Designing a minibinder for 2-amino-4-hydroxy-6-hydroxymethyldihydropteridine diphosphokinase

How can a small helical protein grip a site where greasy and charged groups lie side by side? The target, 2-amino-4-hydroxy-6-hydroxymethyldihydropteridine diphosphokinase from Bacillota, presents loops bearing aromatic rings and arginines next to an acidic strand. A binder must cover the nonpolar surface without burying charges that lack partners.

Target sequence: MNTAYIALGSNISKREEFLENAVASIDDHPEITVVLKSAVYETAPVGYTEQNDFLNMVIQIETSLPPLQLLDHCQAIEKELGRKRVVKWGPRTIDLDILLYNQENMRAERLILPHPHMQDRAFVMVPLAEVNPKVTIPLITKQADEILEDLPAEDVQSMRIWGRI

Starting binder, 87 residues: SSWRERLAERRRRLRAAVRREFAGSPEARRVLLRQVDNAFAEIERDGPATAPDQVEELINYIGFLVNLYIFDRLKFERDLAEIAALQ

Modelled complex:
């Protein structure tokens, strides 16, 4: 059994429905169990102000899938949920990122672990520290709660709890 | 003004946003400006009853791509290639 952390994000209409369906589809795989879910956070989009705010969350899972097979499953969910949207202009409506897989340090063509630059992103680190404040990010050798303390206060304060799913 | 005039104004604003947000990638800018133009043509063809909702979804989709461009360039490049292939 392996422990992994997945970030989920969406700003597309019915944002919470896409998050709910993605978590359910992850948990439905016979080799995956969702162990913990963060609260859902609402975060301001970067740059372009007319779009919806993003909803972001992190889940902790247990899985026997190797990292690239876990990635294949995440990508299949993104594609499936993209097929169900009313808007027809692009391939997907939700973003699923593998943040950590055990303490693996991996740099493959399709997957980089730990997820690049995750330590700089409040919308990742706030929900990650909620599910496991003591998780260490490989190569950085700091715990999630320590990294969160070093983030700009403005970035952390801009996040609002939307709710739980 | 007419609903078409309002639609044209929304198109101009979204095109300006694409030029600004993807200034660092001429390829992304070219592909996404074409995508926006194709989408607005389809929205206009579908008529005024659905246009406000479709414009909102398109704006949110462009925002989703801006997020990828900034935070996950590998995923962005894959999505961009899929969009380009459909054009």
């Amino acid at each position: 059994m392996n422990t992994a952390y997945i970030a989920l994000g969406s700003n597309i209409s019915k944002r919470e429905e896409f998050l709910e369906n993605a978590v359910a589809s992850i948990d439905d795989h016979p080799e995956i169990t969702v162990v913990l879910k963060s609260a859902v956070y609402e975060t301001a989009p970067v740059g372009y102000t007319e779009q919806n705010d993003f909803l972001n969350m992190v889940i902790q899972i247990e899985t026997s899938l190797p990292p690239l097979q876990l990635l294949d499953h995440c990508q299949a969910i993104e594609k499936e949920l993209g097929r169900k949207r009313v808007v027809k202009w692009g391939p997907r409506t939700i973003d699923l990122d593998i943040l950590l897989y055990n303490q693996e340090n991996m740099r493959a063509e399709r997957l980089i672990l730990p997820h690049p630059h995750m330590q700089d992103r409040a919308f990742v680190m706030v929900p990650l520290a909620e599910v496991n404040p003591k998780v260490t990010i490989p190569l950085i050798t700091k715990q999630a709660d320590e990294i969160l303390e070093d983030l700009p206060a403005e970035d952390v304060q801009s996040m609002r709890i939307w709710g739980r799913i | 003004s007419s609903w078409r005039e309002r639609l044209a104004e929304r198109r101009r604003r979204l095109r300006a946003a694409v030029r600004r947000e993807f200034a660092g990638s001429p390829e992304a800018r070219r592909v996404l400006l074409r995508q926006v133009d194709n989408a607005f043509a389809e929205i206009e063809r579908d008529g005024p009853a659905t246009a406000p909702d479709q414009v909102e979804e398109l704006i949110n989709y462009i925002g989703f791509l801006v997020n990828l461009y900034i935070f996950d360039r590998l995923k962005f490049e894959r999505d961009l290639a899929e969009i380009a292939a459909l054009q």

Every verdict on binding here comes from a prediction, as does every structure, so nothing is measured. Replaced residues always belong to the binder, and the partners they contact belong to the target.

1. Problem: The starting design receives Leu14Val, Gln54Phe, Phe71Glu and Lys75Arg. Leu14 rests on target Tyr48, Gln54 grazes Trp89, Phe71 covers Val46, Arg121 and Phe123, and Lys75 pairs with Glu78, Asp95 and Asp97. Judge this variant: does predicted binding drop? Solution: Yes, steeply. Phe54 meets Val86 and Trp89, and Arg75 keeps the salt bridges, but Val14 hardly reaches Tyr48, and Glu71 leaves Val46 while pairing with Arg121. Lost nonpolar contact may outweigh the gains.

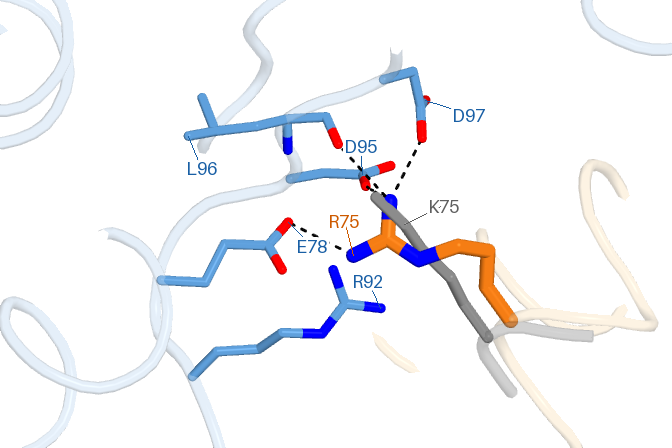
Lys75Arg beside target Glu78, Asp95 and Asp97, with the old side chain gray, the new one orange and target residues blue. The close-ups each come from a single predicted structure, whose polar contacts are dashed; the discussion ignores those that don't recur across predictions.

2. Problem: Consider Arg20Glu, Gln35Leu, Phe64Tyr and Asp79Ile. Arg20 brushes target Tyr48, Gln35 hydrogen-bonds to Trp89's backbone, Phe64 nestles against Asn11 and Arg92 through Asp95, and Asp79 pairs with Arg92. Is modelled binding diminished? Solution: Yes, greatly. Tyr64 retains only Arg92, and the hydrogen bond and salt bridge vanish. The added hydroxyl may suit this snug spot poorly.

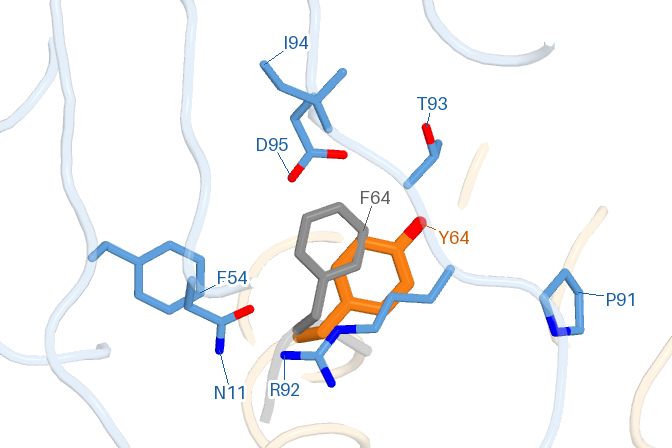
Phe64Tyr among target Asn11, Phe54, Arg92 and Asp95.

3. Problem: Take Tyr61Ile, Lys75Tyr, Arg78Glu and Ile83Phe. Tyr61 lies on target Trp89 and Gly90, Lys75 engages the acidic cluster, and Arg78 and Ile83 make glancing contacts. Is this variant predicted to be stronger or weaker than the running best? Solution: Much weaker, with no reliable placement on the target. Removing lysine's charge beside the carboxylates is one plausible cause.

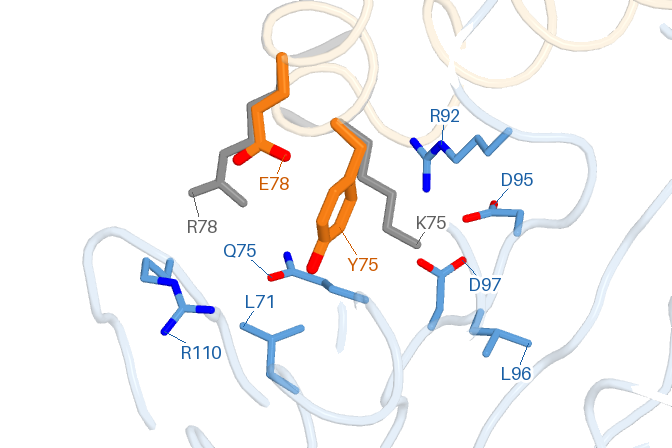
Lys75Tyr and Arg78Glu laid onto the earlier pose, near target Gln75, Asp95, Asp97 and Arg110.

4. Problem: On binder helix 3, Tyr61Met replaces the ring against target Trp89 and Gly90, and Phe71Leu the ring against Val46, Arg121 and Phe123. Rate their predicted effect on binding. Solution: Highly beneficial, most likely, and this becomes the running best. Met61 reaches Arg85, Val87, Trp89 and Pro91, while Leu71 preserves its predecessor's contacts. Flexible methionine may follow the loop better than a rigid ring, though either replacement could be responsible.

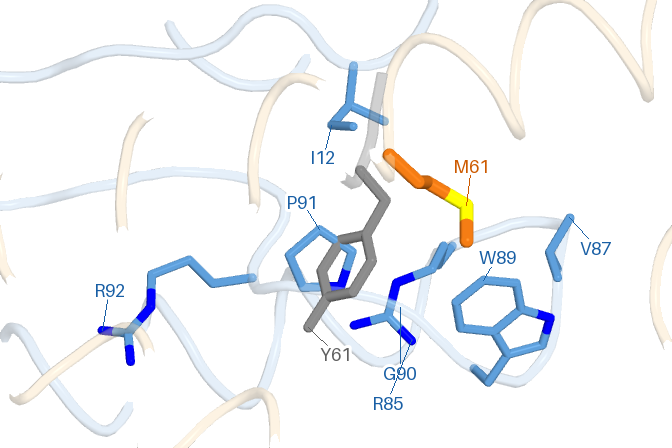
Tyr61Met against target Arg85, Val87, Trp89 and Pro91.

5. Problem: Now come Met61Phe, Phe64Tyr, Asn67Thr and Lys75Glu. Met61 lines the target's Trp89 loop, Phe64 touches Ile12 and Phe54, Asn67 hydrogen-bonds to Val46 and Gln51, and Lys75 holds its salt bridges. Does this variant lose or gain predicted affinity? Solution: It loses heavily, and its position becomes uncertain. Glutamate facing Asp95 and Asp97 should be repelled, although the other replacements may also hurt.

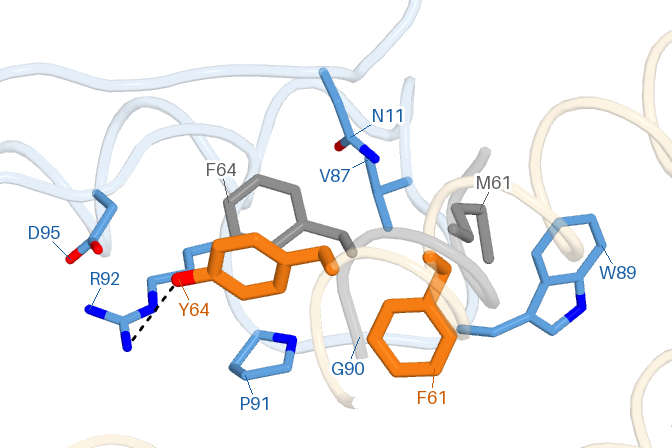
Phe64Tyr and Met61Phe near target Asn11, Trp89 and Arg92.

6. Problem: Leu14Tyr enlarges a helix 1 residue resting on target Tyr48, and Asp72Ala removes a loop charge close to the similarly charged Asp97. Is this variant worth synthesizing for tighter binding? Solution: No, it is predicted to bind far worse. No dependable structure emerges to explain why, but any relief from repulsion appears to be outweighed.

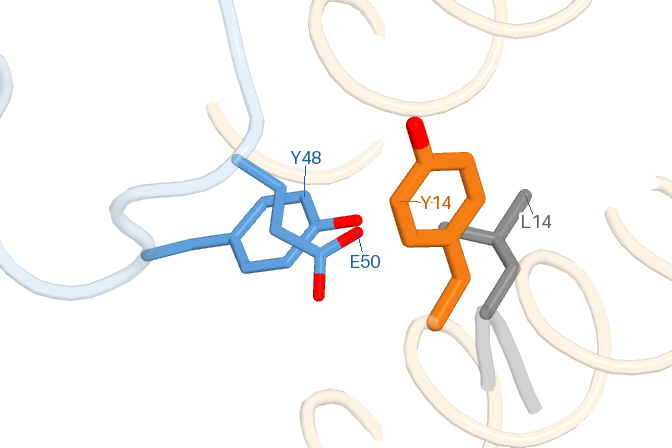
Leu14Tyr laid onto the earlier pose, beside target Tyr48 and Glu50.

7. Problem: Try Ile62Ala, Leu68Ile, Arg73Pro and Leu74His. Ile62 skims target Tyr48 and Trp89, Leu68 skims Arg92 and Asp95, and the other two, opening helix 4, have no lasting partners. Judge the variant: does computed binding drop? Solution: No, it climbs, and all four carry forward. The binder shifts, settling Ala62 on Trp89, Ile68 on Arg92 and Asp95, and His74 on Ile112 and Pro116, while Pro73 stays unengaged. This broader packing probably helps.

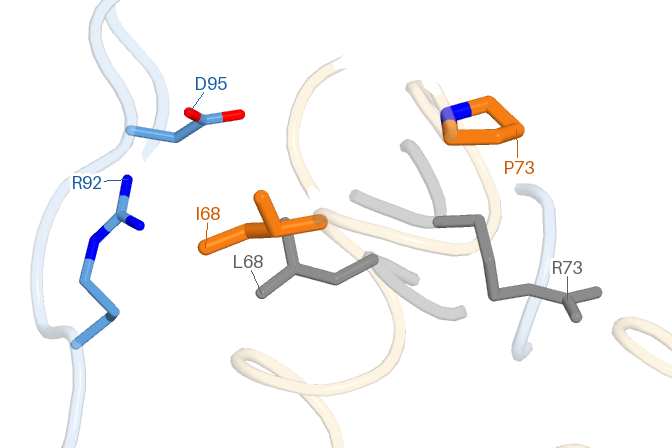
Leu68Ile and Arg73Pro, with target Arg92 and Asp95.

8. Problem: Consider Arg10Gln, Asn60Tyr, Phe64Lys and Ile68Trp. Arg10 grazes target Tyr48 and Glu50, Asn60 hydrogen-bonds to Asn11 and Asn52, Phe64 sits among Ile12, Phe54 and Ile94, and Ile68 meets Arg92 and Asp95. Is predicted binding diminished? Solution: Yes, severely, leaving no trustworthy arrangement. A charge in greasy surroundings and two bulkier neighbours could each disrupt helix 3's fit.

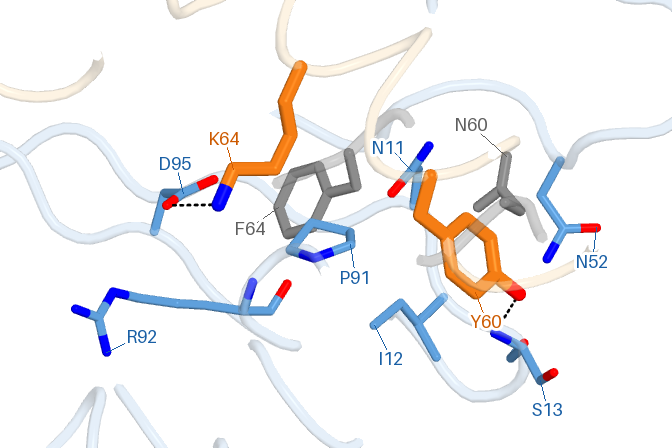
Phe64Lys and Asn60Tyr near target Asn11, Ile12, Asn52 and Arg92.

9. Problem: Glu42Met alters a helix 2 residue lying along target Val87, Lys88 and Trp89, and Phe64Asp removes the ring beside Ile12 and Phe54. Is this a stronger or weaker binder than the running best? Solution: Far weaker, by prediction. The binder moves, Met42 keeps only Trp89, and Asp64 hydrogen-bonds to Gln51. A small carboxylate probably cannot substitute for the ring's extensive packing.

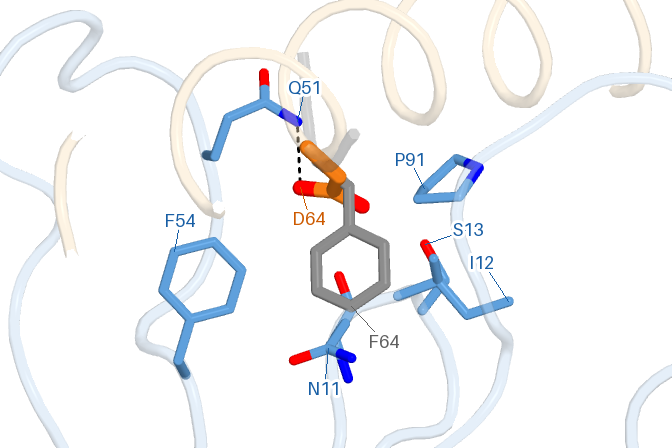
Phe64Asp, with the old binder laid onto the new pose, near target Ile12, Gln51 and Phe54.

10. Problem: Leu14Lys changes the contact with target Tyr48, and Phe64Val the contact with Ile12, Phe54 and Ile94. Rate their expected effect on binding. Solution: Very harmful, most likely, with no convincing bound position. Valine may be too short despite being nonpolar, though the new lysine could share the blame.

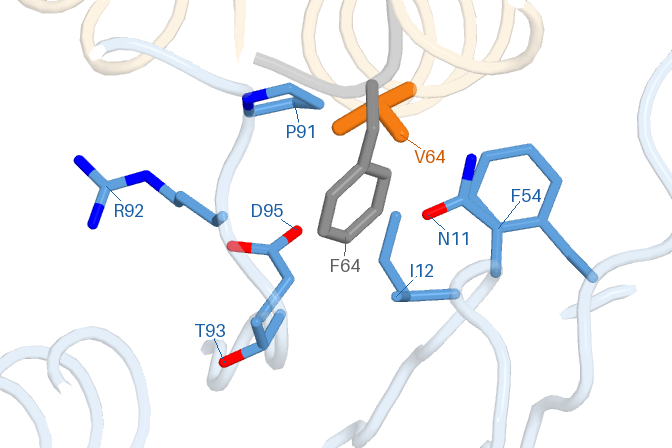
Phe64Val among target Asn11, Ile12, Phe54 and Arg92.

11. Problem: Met61Phe and Phe64Tyr arrive as a pair. Met61 touches target Ile12, Arg85, Trp89 and Pro91, and Phe64 occupies its niche by Phe54. Could you say whether predicted affinity is lost or gained? Solution: Much is lost. In a shifted complex, Phe61 lies on Trp89, Gly90 and Pro91, while Tyr64 meets Asp95 and bonds through its backbone to Gln51. Both leave Ile12, suggesting that the larger side chains seat poorly.

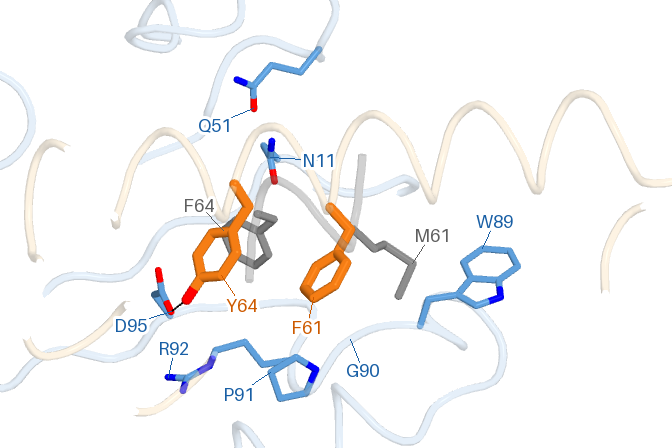
Phe64Tyr and Met61Phe with target Gln51, Trp89, Pro91 and Asp95.

12. Problem: Thr50Met falls in a binder loop and Ala81Pro in helix 4, where neither original residue steadily touches the target. Is this variant worth synthesizing for tighter binding? Solution: Yes, likely so: predicted binding improves, and it becomes the running best. Neither new residue engages the target. Elsewhere, binder Phe64 gains target Ser10 and binder Asp79 bonds to target Gln75, but other contacts lapse, leaving the improvement unexplained.

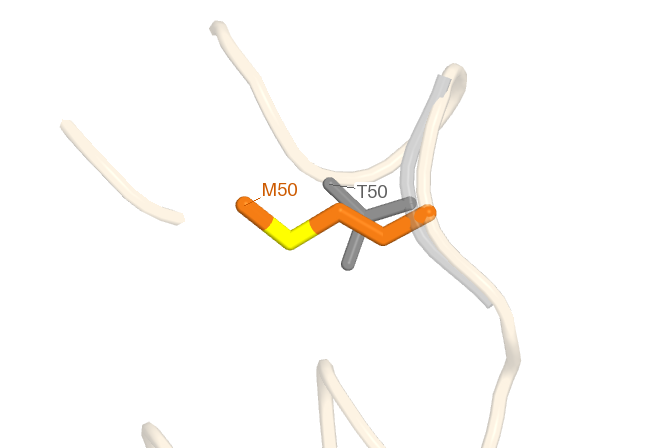
Thr50Met, with no target residue near enough to draw.

13. Problem: Take Asn60Gln and Leu65Tyr. Asn60 hydrogen-bonds to target Asn11 and Asn52, and Leu65 leans on Trp89 and Arg92. Judge this variant: does modelled binding drop? Solution: No, it holds about steady, and the running best is unchanged. Gln60 keeps the Asn52 backbone bond but loses Asn11, while Tyr65 adds Gly90. Gains and losses may cancel.

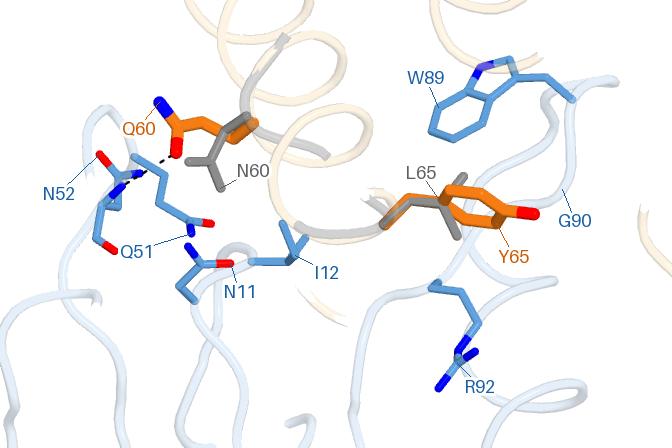
Asn60Gln and Leu65Tyr near target Asn11, Asn52, Trp89 and Gly90.

14. Problem: Arg13Lys alters helix 1's salt bridge to target Glu50, and Pro73Asp replaces a residue with no steady partner. Is computed binding diminished? Solution: Yes, diminished. Lys13 keeps the bridge and Asp73 remains unengaged, but binder Asn60 loses its bonds to both Asn11 and Asn52. The cost may therefore be indirect.

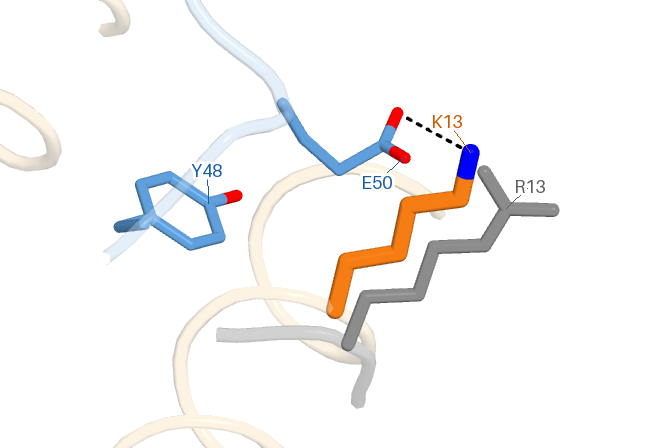
Arg13Lys beside target Tyr48 and Glu50.

15. Problem: Now Arg13Lys accompanies Asn67Glu. Arg13 pairs with target Glu50, and Asn67 hydrogen-bonds to the backbone of Val46 and Tyr48. Is the variant expected to be stronger or weaker than the running best? Solution: Far weaker, and it cannot be placed with confidence. Glutamate is longer than asparagine and lacks its hydrogen-bond donor, so it may mismatch this backbone.

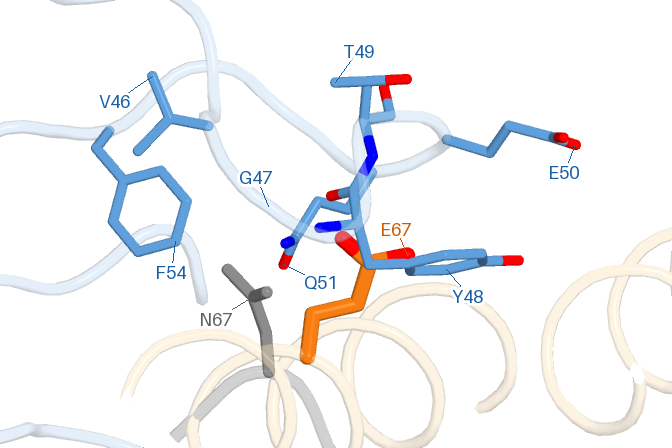
Asn67Glu laid onto the earlier pose, near target Val46, Tyr48 and Gln51.

16. Problem: Ala17Glu changes a small side chain against target Tyr48, and Gln35Asp an amide bonded to Trp89's backbone. Rate their predicted effect on binding. Solution: Strongly harmful, most likely, with no settled complex. Each would put a carboxylate near an aromatic residue, where shedding water may bring little reward.

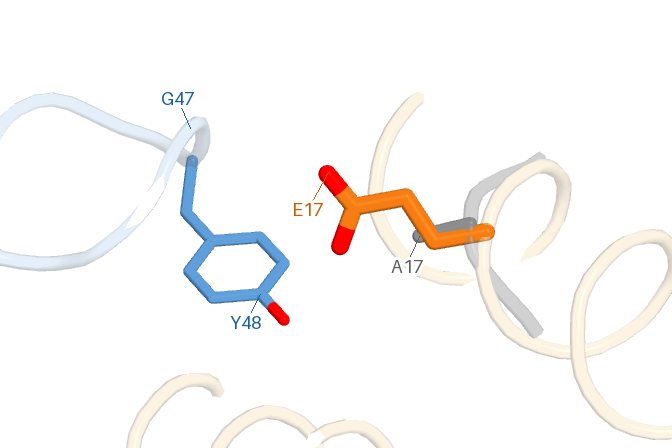
Ala17Glu beside target Gly47 and Tyr48.

17. Problem: Consider Met61Phe and His74Ala. Met61 contacts target Ile12, Arg85 and Pro91, and His74 covers Ile112 and Pro116. Does this variant lose or gain predicted affinity? Solution: It loses a great deal. Phe61 touches Ile12, Val87, Trp89, Arg92 and Thr93, yet Ala74 loses both partners and binder Phe64 leaves Ser10. The ring's new contacts apparently cannot repay those losses.

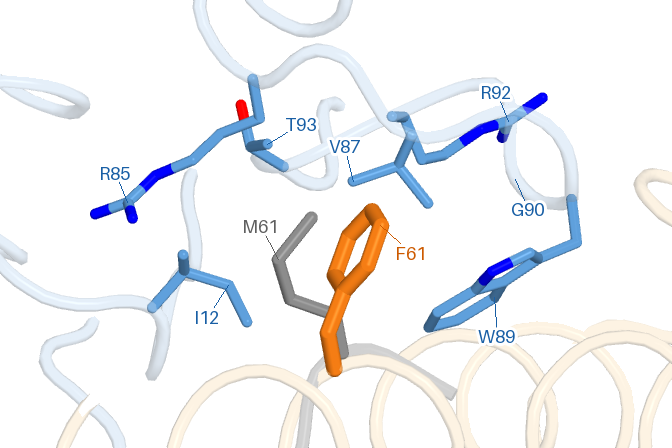
Met61Phe among target Ile12, Arg85, Val87, Trp89 and Arg92.

The best design overall is variant 12, which carries Thr50Met, Tyr61Met, Ile62Ala, Leu68Ile, Phe71Leu, Arg73Pro, Leu74His and Ala81Pro. Its interface is confidently modelled, and it is predicted to bind far better than the start.

Final sequence: SSWRERLAERRRRLRAAVRREFAGSPEARRVLLRQVDNAFAEIERDGPAMAPDQVEELINMAGFLVNIYILDPHKFERDLPEIAALQ

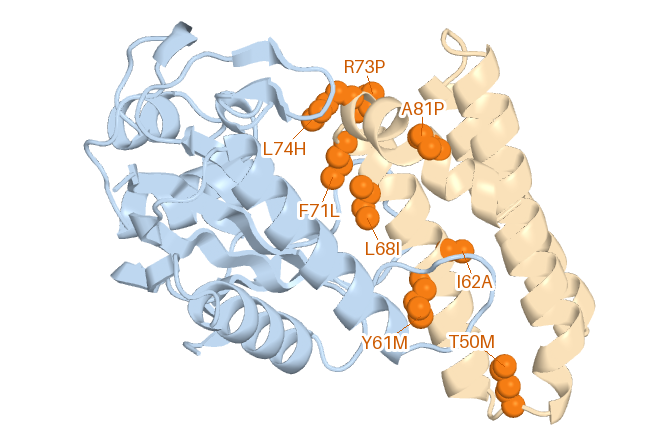
The whole final complex, with the target pale blue, the binder pale orange and side chains that differ from the start as orange spheres.

The predictions favor an interface centred on binder helix 3. Phe64 fits among target Ile12, Phe54 and Arg92 through Ile94, and every variant with tyrosine, lysine, aspartate or valine there fares far worse. Beside it, they favor flexible methionine over a ring at position 61, leucine at 71 against target Val46, and amides at 60 and 67 that bond to the target's backbone.

Around this core, the favored binder sets Leu14 and Ala17 on target Tyr48, Gln35 and Ala62 by Trp89, Ile68 on Arg92 and Asp95, and His74 on Ile112 and Pro116. Binder Lys75 complements target Asp95 and Asp97, as binder Arg13 does Glu50. Because replacements always come in groups, each preference is an inference. Together, the predictions argue against adding charge at nonpolar contacts, turning backbone-bonding amides into acids, and giving up Leu14, Phe64 or Lys75.